# Swapping side chains on a minibinder for an anti-sigma factor antagonist

The target, an anti-sigma factor antagonist: MDLTLATRDADGKTIVAVGGEIDVYTAPKLRDKITELVAAGVYDLVIDMEAVEFLDSTGLGVLVGGLKKVRAHDGSLHLVCTQDRLLKIFRITGLAKVFVIHQSADDALAAT

The starting binder: SKRGLISDAEALKLMKKYKKLWKKLLKFVYKDVNEGNPDESEEQDAENERIIVFLLQQFAKILKVLEGSDLYDAFLEEALHLQ

The two are predicted to dock like this:
Amino acid sequence: MDLTLATRDADGKTIVAVGGEIDVYTAPKLRDKITELVAAGVYDLVIDMEAVEFLDSTGLGVLVGGLKKVRAHDGSLHLVCTQDRLLKIFRITGLAKVFVIHQSADDALAAT
Amino acid sequence: SKRGLISDAEALKLMKKYKKLWKKLLKFVYKDVNEGNPDESEEQDAENERIIVFLLQQFAKILKVLEGSDLYDAFLEEALHLQ
């Protein structure tokens, strides 16, 4: 049930590596991290979801809210996700059209 | 425990509802993300997030019911645009 969050800076972007379960109990931690980064002037984020084990509607809502926050500052929020189970969630909900989803953090960092 | 839990007629009705909900969610998210501004209140941001979560929860409910249908695999293929 725990959520892990680790951040690192690379090439003018901040990568937030997320692990564990993103649900109603843990999603506020991710929201707070994104809010802290935006408040600190970080507007180009990469959410690395490769260690995510579970994602529900609350977690998806937080990701959309994060995208809104950075876009208000002309920033970006990209995802790293290769898990077919999670990718299906993004496709079925239509959110695959909303987010830019990369297969690796290196790909996300190379995107301009 | 998936197949045989609902009729094909019920499944087709839910598939239509899912498609309408999909269009509504996508329009709302694009509008919220692209037309919002930095001066929006925290209360408005929280309300918009709640609306998005509510719509996504309706997706999850519909999907759970559709898993009990013989049409589920065909529905997934259409929803994923893999025809």

All structures and outcomes here were computed, not measured in experiments.

## Step 1: Proline 38 to tyrosine, glutamate 49 to tryptophan

This pair of binder swaps came out far behind the starting design in the prediction. The binder's loop residue Pro38 had rested against target Ala72, while Glu49, on helix 2, had formed a salt bridge with target Arg31 and lain against Gly61 and Val62. The variant could not be placed reliably, leaving each aromatic ring's effect unclear.

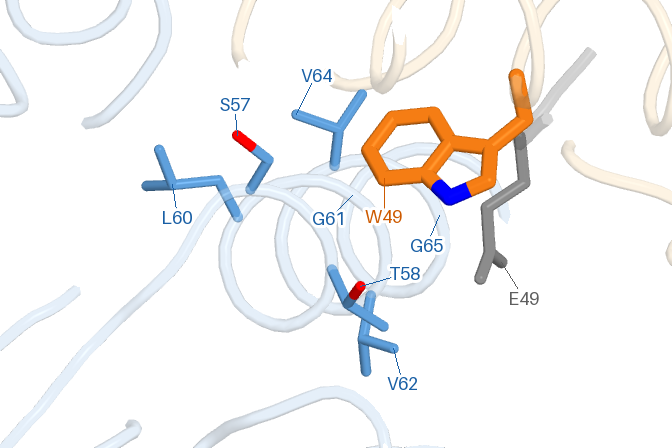
Glutamate 49 to tryptophan, overlaid on the earlier pose near target Gly61 and Val62, with the old side chain gray, the new one orange and target residues blue. The close-ups each come from a single predicted structure, whose polar contacts are dashed; the text counts only contacts that most of the models share.

## Step 2: Glutamate 49 to tyrosine, valine 53 to isoleucine

The prediction put these helix 2 swaps far behind the start. Val53 had sat against target Ser57 and Thr58. No dependable binding arrangement emerged; losing the charge that paired with target Arg31, or adding bulk at either position, may have been responsible.

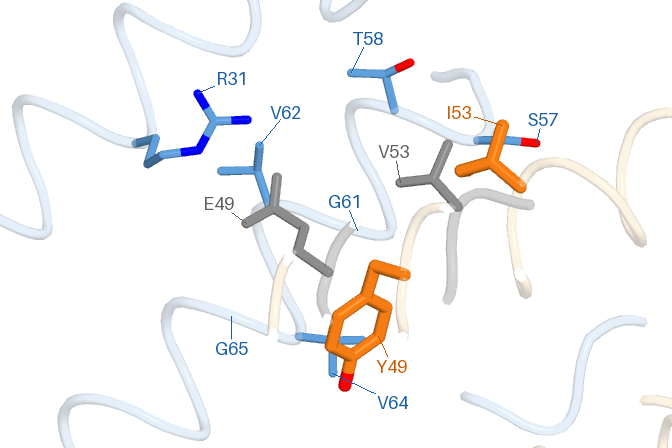
Glutamate 49 to tyrosine and valine 53 to isoleucine, overlaid on the earlier pose near target Arg31, Ser57 and Thr58.

## Step 3: Proline 38 to isoleucine

Isoleucine here fell far behind in the prediction, with no clear placement on the target. Proline restricts the backbone, so it may have shaped the binder's loop as well as touching target Ala72.

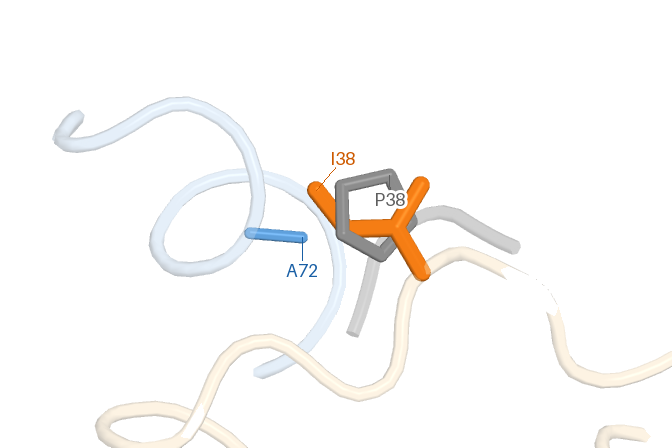
Proline 38 to isoleucine beside target Ala72.

## Step 4: Leucine 80 to glutamine

Glutamine came out far ahead in the prediction, and this variant became the working design. On helix 3, Leu80 had leaned against target Arg91. Gln80 kept that contact, added a hydrogen bond to it and reached target Lys88. A polar amide probably suited this charged patch better, outweighing the loss of binder Tyr18's packing against target Ile92.

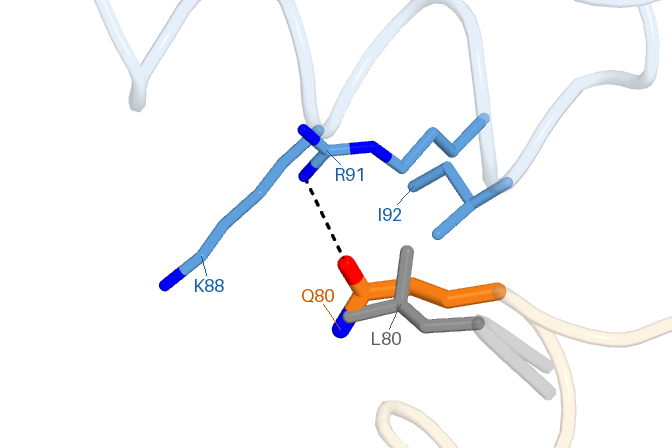
Leucine 80 to glutamine beside target Lys88, Arg91 and Ile92.

## Step 5: Glutamine 57 to leucine, glutamine 80 to methionine

Together, these swaps landed far behind the working design in the prediction. Gln57, on helix 2, had only grazed target Ser57. The modelled complex was uncertain, but methionine's inability to replace Gln80's hydrogen bond to target Arg91 offered one plausible explanation.

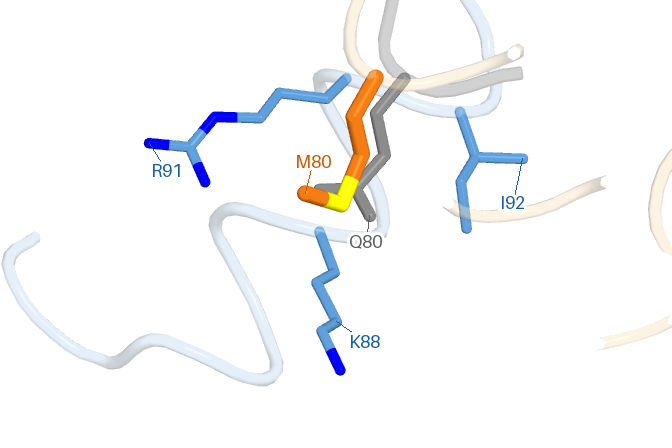
Glutamine 80 to methionine beside target Lys88 and Arg91.

## Step 6: Aspartate 32 to asparagine, glutamate 49 to lysine

This variant finished far behind in the prediction and lacked a reliable fit. Asp32, on helix 1, had paired with target Lys68, and Glu49 with target Arg31. Both negative charges disappeared, and the new lysine may also have repelled the arginine.

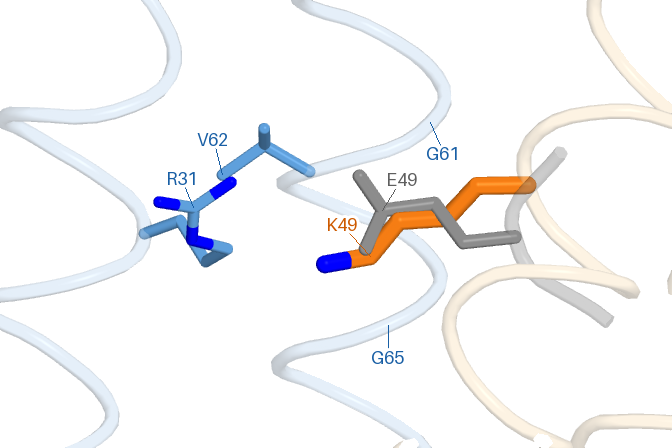
Glutamate 49 to lysine near target Arg31, Gly61 and Val62.

## Step 7: Tyrosine 30 to phenylalanine, leucine 63 to serine

The prediction left this pair far behind. On helix 1, Phe30 lay against target Lys97 and Val98 but lost tyrosine's hydrogen bond to the Lys97 backbone. Position 63, on helix 2, only brushed target Ile92 before and after. Binder Trp22 and Gln80 also lost hydrogen bonds, so the cost may have been spread across the interface.

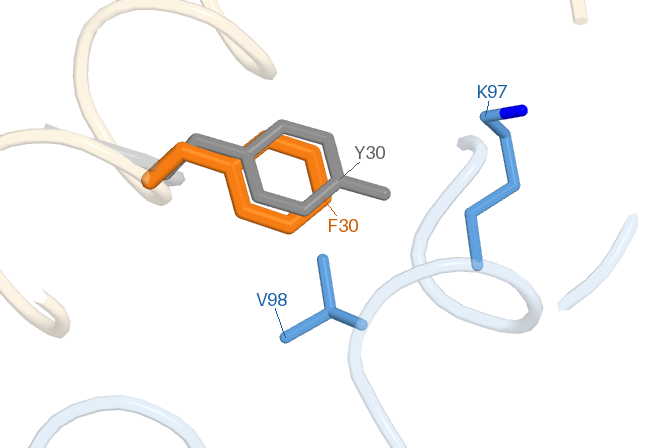
Tyrosine 30 to phenylalanine beside target Lys97 and Val98.

## Step 8: Isoleucine 52 to serine

Serine came out far behind in the prediction. Ile52, on helix 2, had made a hydrophobic contact with target Val64. A small polar side chain probably could not replace it, though no trustworthy complex emerged to show this.

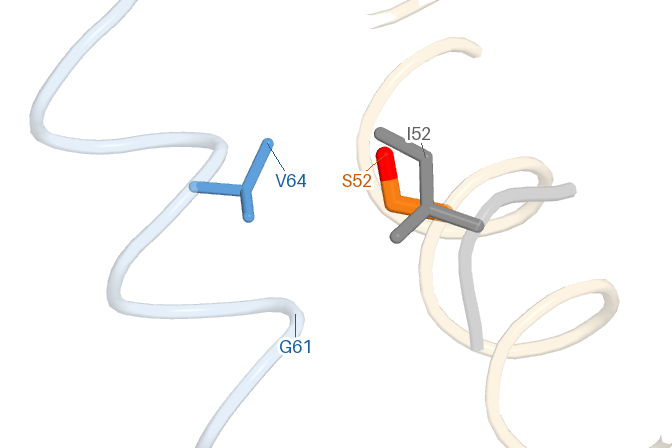
Isoleucine 52 to serine near target Gly61 and Val64.

## Step 9: Leucine 25 to isoleucine, tyrosine 30 to glutamine

These helix 1 swaps trailed far behind in the prediction. Position 25 remained only marginally in touch with target Thr93, while Gln30 lost the bond to target Lys97's backbone and found no steady partner. Binder Gln80's hydrogen bond also vanished, and new packing elsewhere apparently did not compensate.

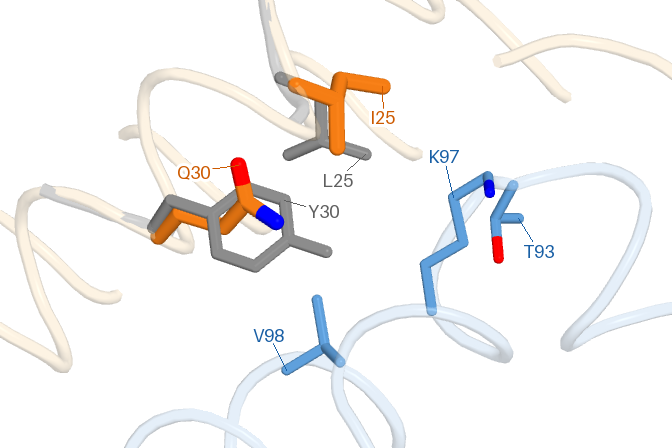
Leucine 25 to isoleucine and tyrosine 30 to glutamine near target Thr93, Lys97 and Val98.

## Step 10: Valine 29 to methionine

With methionine, the design dropped far behind in the prediction and could not be positioned with confidence. Val29, on helix 1, had nestled among target Val64, Leu95 and Val98. Methionine is hydrophobic too, so its longer shape was the likelier problem.

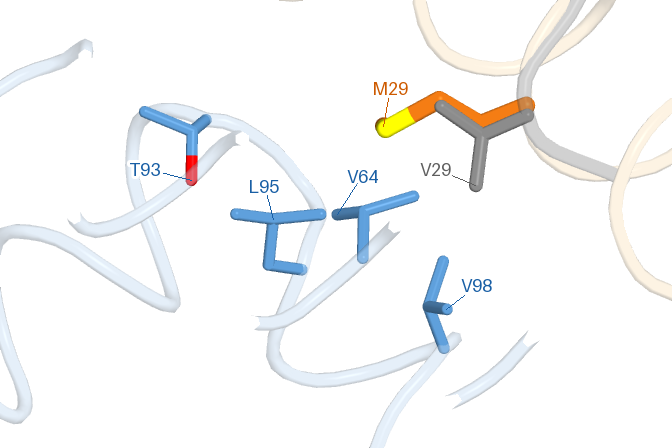
Valine 29 to methionine among target Val64, Leu95 and Val98.

## Step 11: Isoleucine 52 to arginine

Arginine ended far behind in the prediction. It kept the contact with target Val64 and added a hydrogen bond to target Gly61's backbone, but binder Trp22 and Glu49 lost contacts. Alongside the serine result, this suggested a preference for a compact hydrophobic residue.

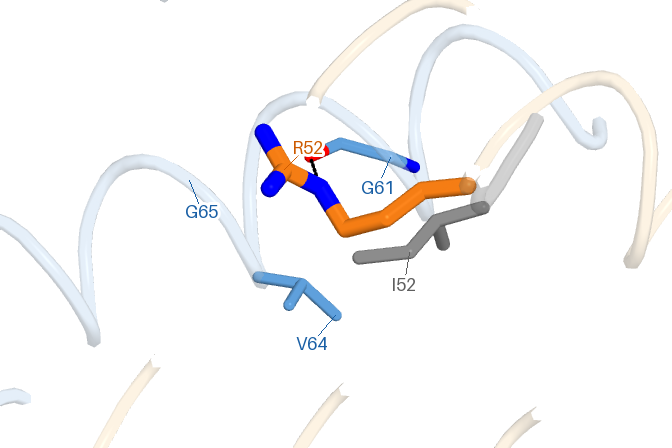
Isoleucine 52 to arginine near target Gly61 and Val64.

## Step 12: Glutamine 80 to glutamate

The prediction placed glutamate far behind. Glu80 formed a salt bridge with target Arg91 but gave up glutamine's packing against Lys88 and Arg91, and binder Ala79 lost contact with target Ile92. Close fit seemed to matter more here than complementary charge.

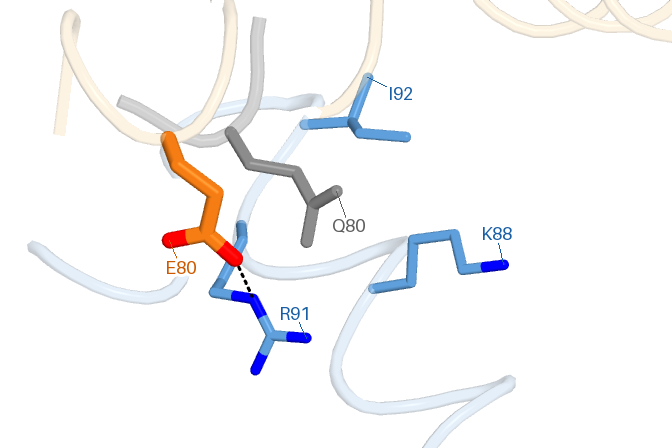
Glutamine 80 to glutamate beside target Lys88 and Arg91.

## Step 13: Phenylalanine 59 to tyrosine

This helix 2 swap came out far behind in the prediction. Both rings rested on target Thr93, although binder Ala79 lost its contact with target Ile92. The added hydroxyl may have been hard to accommodate, but the contacts did not fully explain so large a drop.

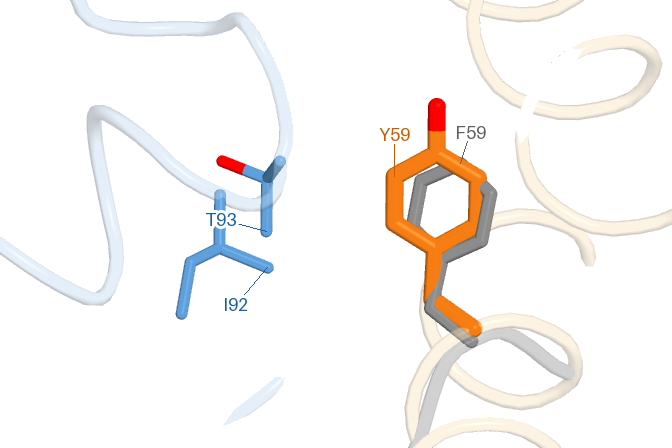
Phenylalanine 59 to tyrosine beside target Ile92 and Thr93.

## Step 14: Tyrosine 30 to glutamine, aspartate 32 to glutamate

This combination fell behind in the prediction. Glu32 preserved the salt bridge to target Lys68, whereas Gln30 lost the bond to target Lys97 and merely skimmed Val98. As in the other variants lacking Tyr30, binder Gln80 lost its hydrogen bond, which may have contributed.

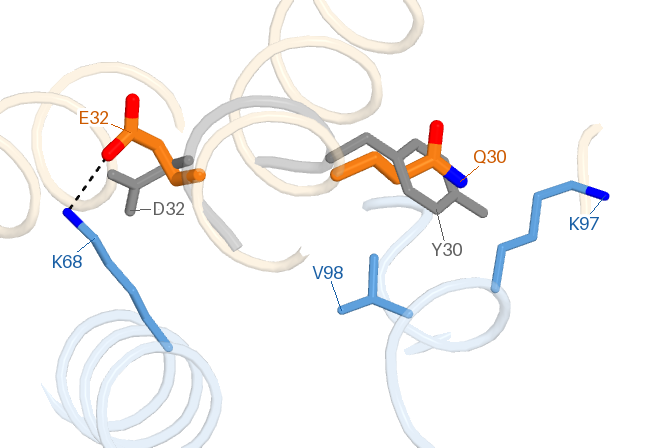
Tyrosine 30 to glutamine and aspartate 32 to glutamate near target Lys68, Lys97 and Val98.

## Step 15: Leucine 82 to methionine

Methionine came out ahead in the prediction and joined Gln80 in the working design. This loop position near the binder's end hardly reached target Lys97 with either side chain, so the contacts left the gain unexplained.

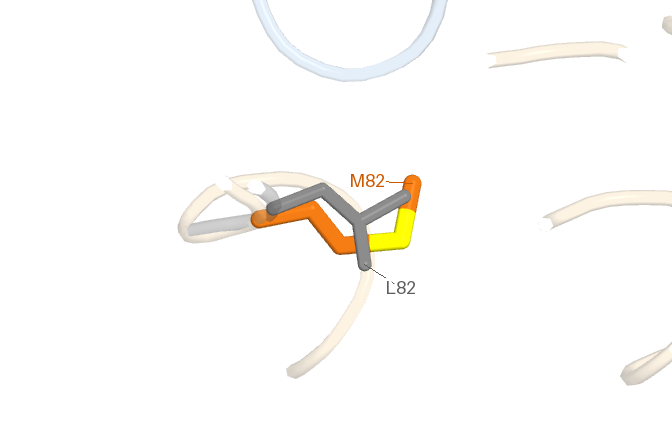
Leucine 82 to methionine, with no target residue close enough to draw.

## Step 16: Aspartate 32 to valine, leucine 76 to isoleucine

The pair moved ahead in the prediction, and both swaps were kept. Val32 still lay against target Lys68 without the salt bridge, and binder Asn37 gained a backbone hydrogen bond with that lysine. Binder Glu40 and Asp45 also paired with it, perhaps making Asp32's charge dispensable. Position 76, on helix 3, only grazed target Ile92 either way. Neither swap was tested alone, so neither could take the credit.

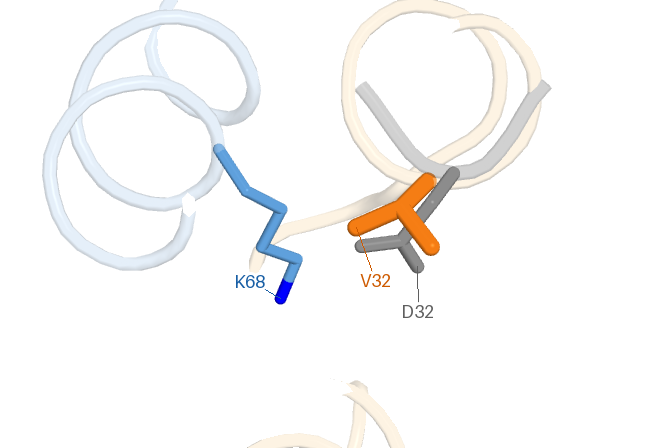
Aspartate 32 to valine beside target Lys68.

## Step 17: Valine 53 to threonine

Threonine finished about level in the prediction and was not kept. Similar to valine in shape, it met the same target residues, Ser57 and Thr58. New contacts from binder Leu56 and Met82 brought no clear advantage.

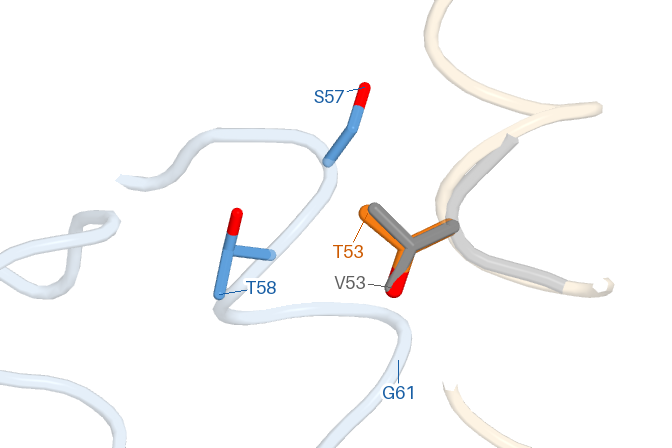
Valine 53 to threonine near target Ser57 and Thr58.

## The final design

The best design overall: SKRGLISDAEALKLMKKYKKLWKKLLKFVYKVVNEGNPDESEEQDAENERIIVFLLQQFAKILKVLEGSDLYDAFIEEAQHMQ

It carried aspartate 32 to valine, leucine 76 to isoleucine, leucine 80 to glutamine and leucine 82 to methionine. It came out far ahead of the start in the prediction, with a confidently modelled interface.

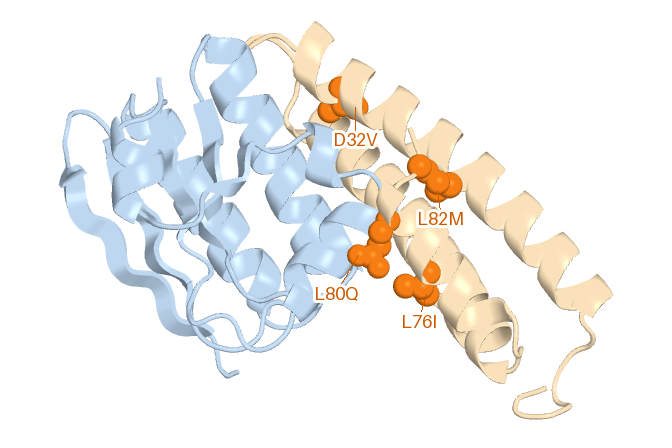
The final complex, with the target pale blue, the binder pale orange and the changed side chains as orange spheres.

## What this target wants from a binder

The predictions favored a closely fitted hydrophobic center: binder Val29 and Ile52 around target Val64, with binder Trp22, Leu56 and Phe59 around target Thr93. Methionine at 29, serine or arginine at 52, and tyrosine at 59 each cost heavily, while position 53 accepted valine or threonine.

Around that center, they favored neutral glutamine at binder position 80, both packing against and hydrogen bonding to target Arg91, and proline at 38. Glutamate at 80 and isoleucine at 38 were swaps to avoid. Binder Glu49, opposite target Arg31, and binder Tyr30 also looked worth keeping, though both were only replaced alongside other swaps.

Finally, with binder Glu40 and Asp45 supplying negative charge near target Lys68, the predictions preferred Val32 together with Ile76, and they favored methionine at 82 for no evident reason. An extra salt bridge or hydrogen bond was no guarantee of better predicted binding when packing was lost along the way.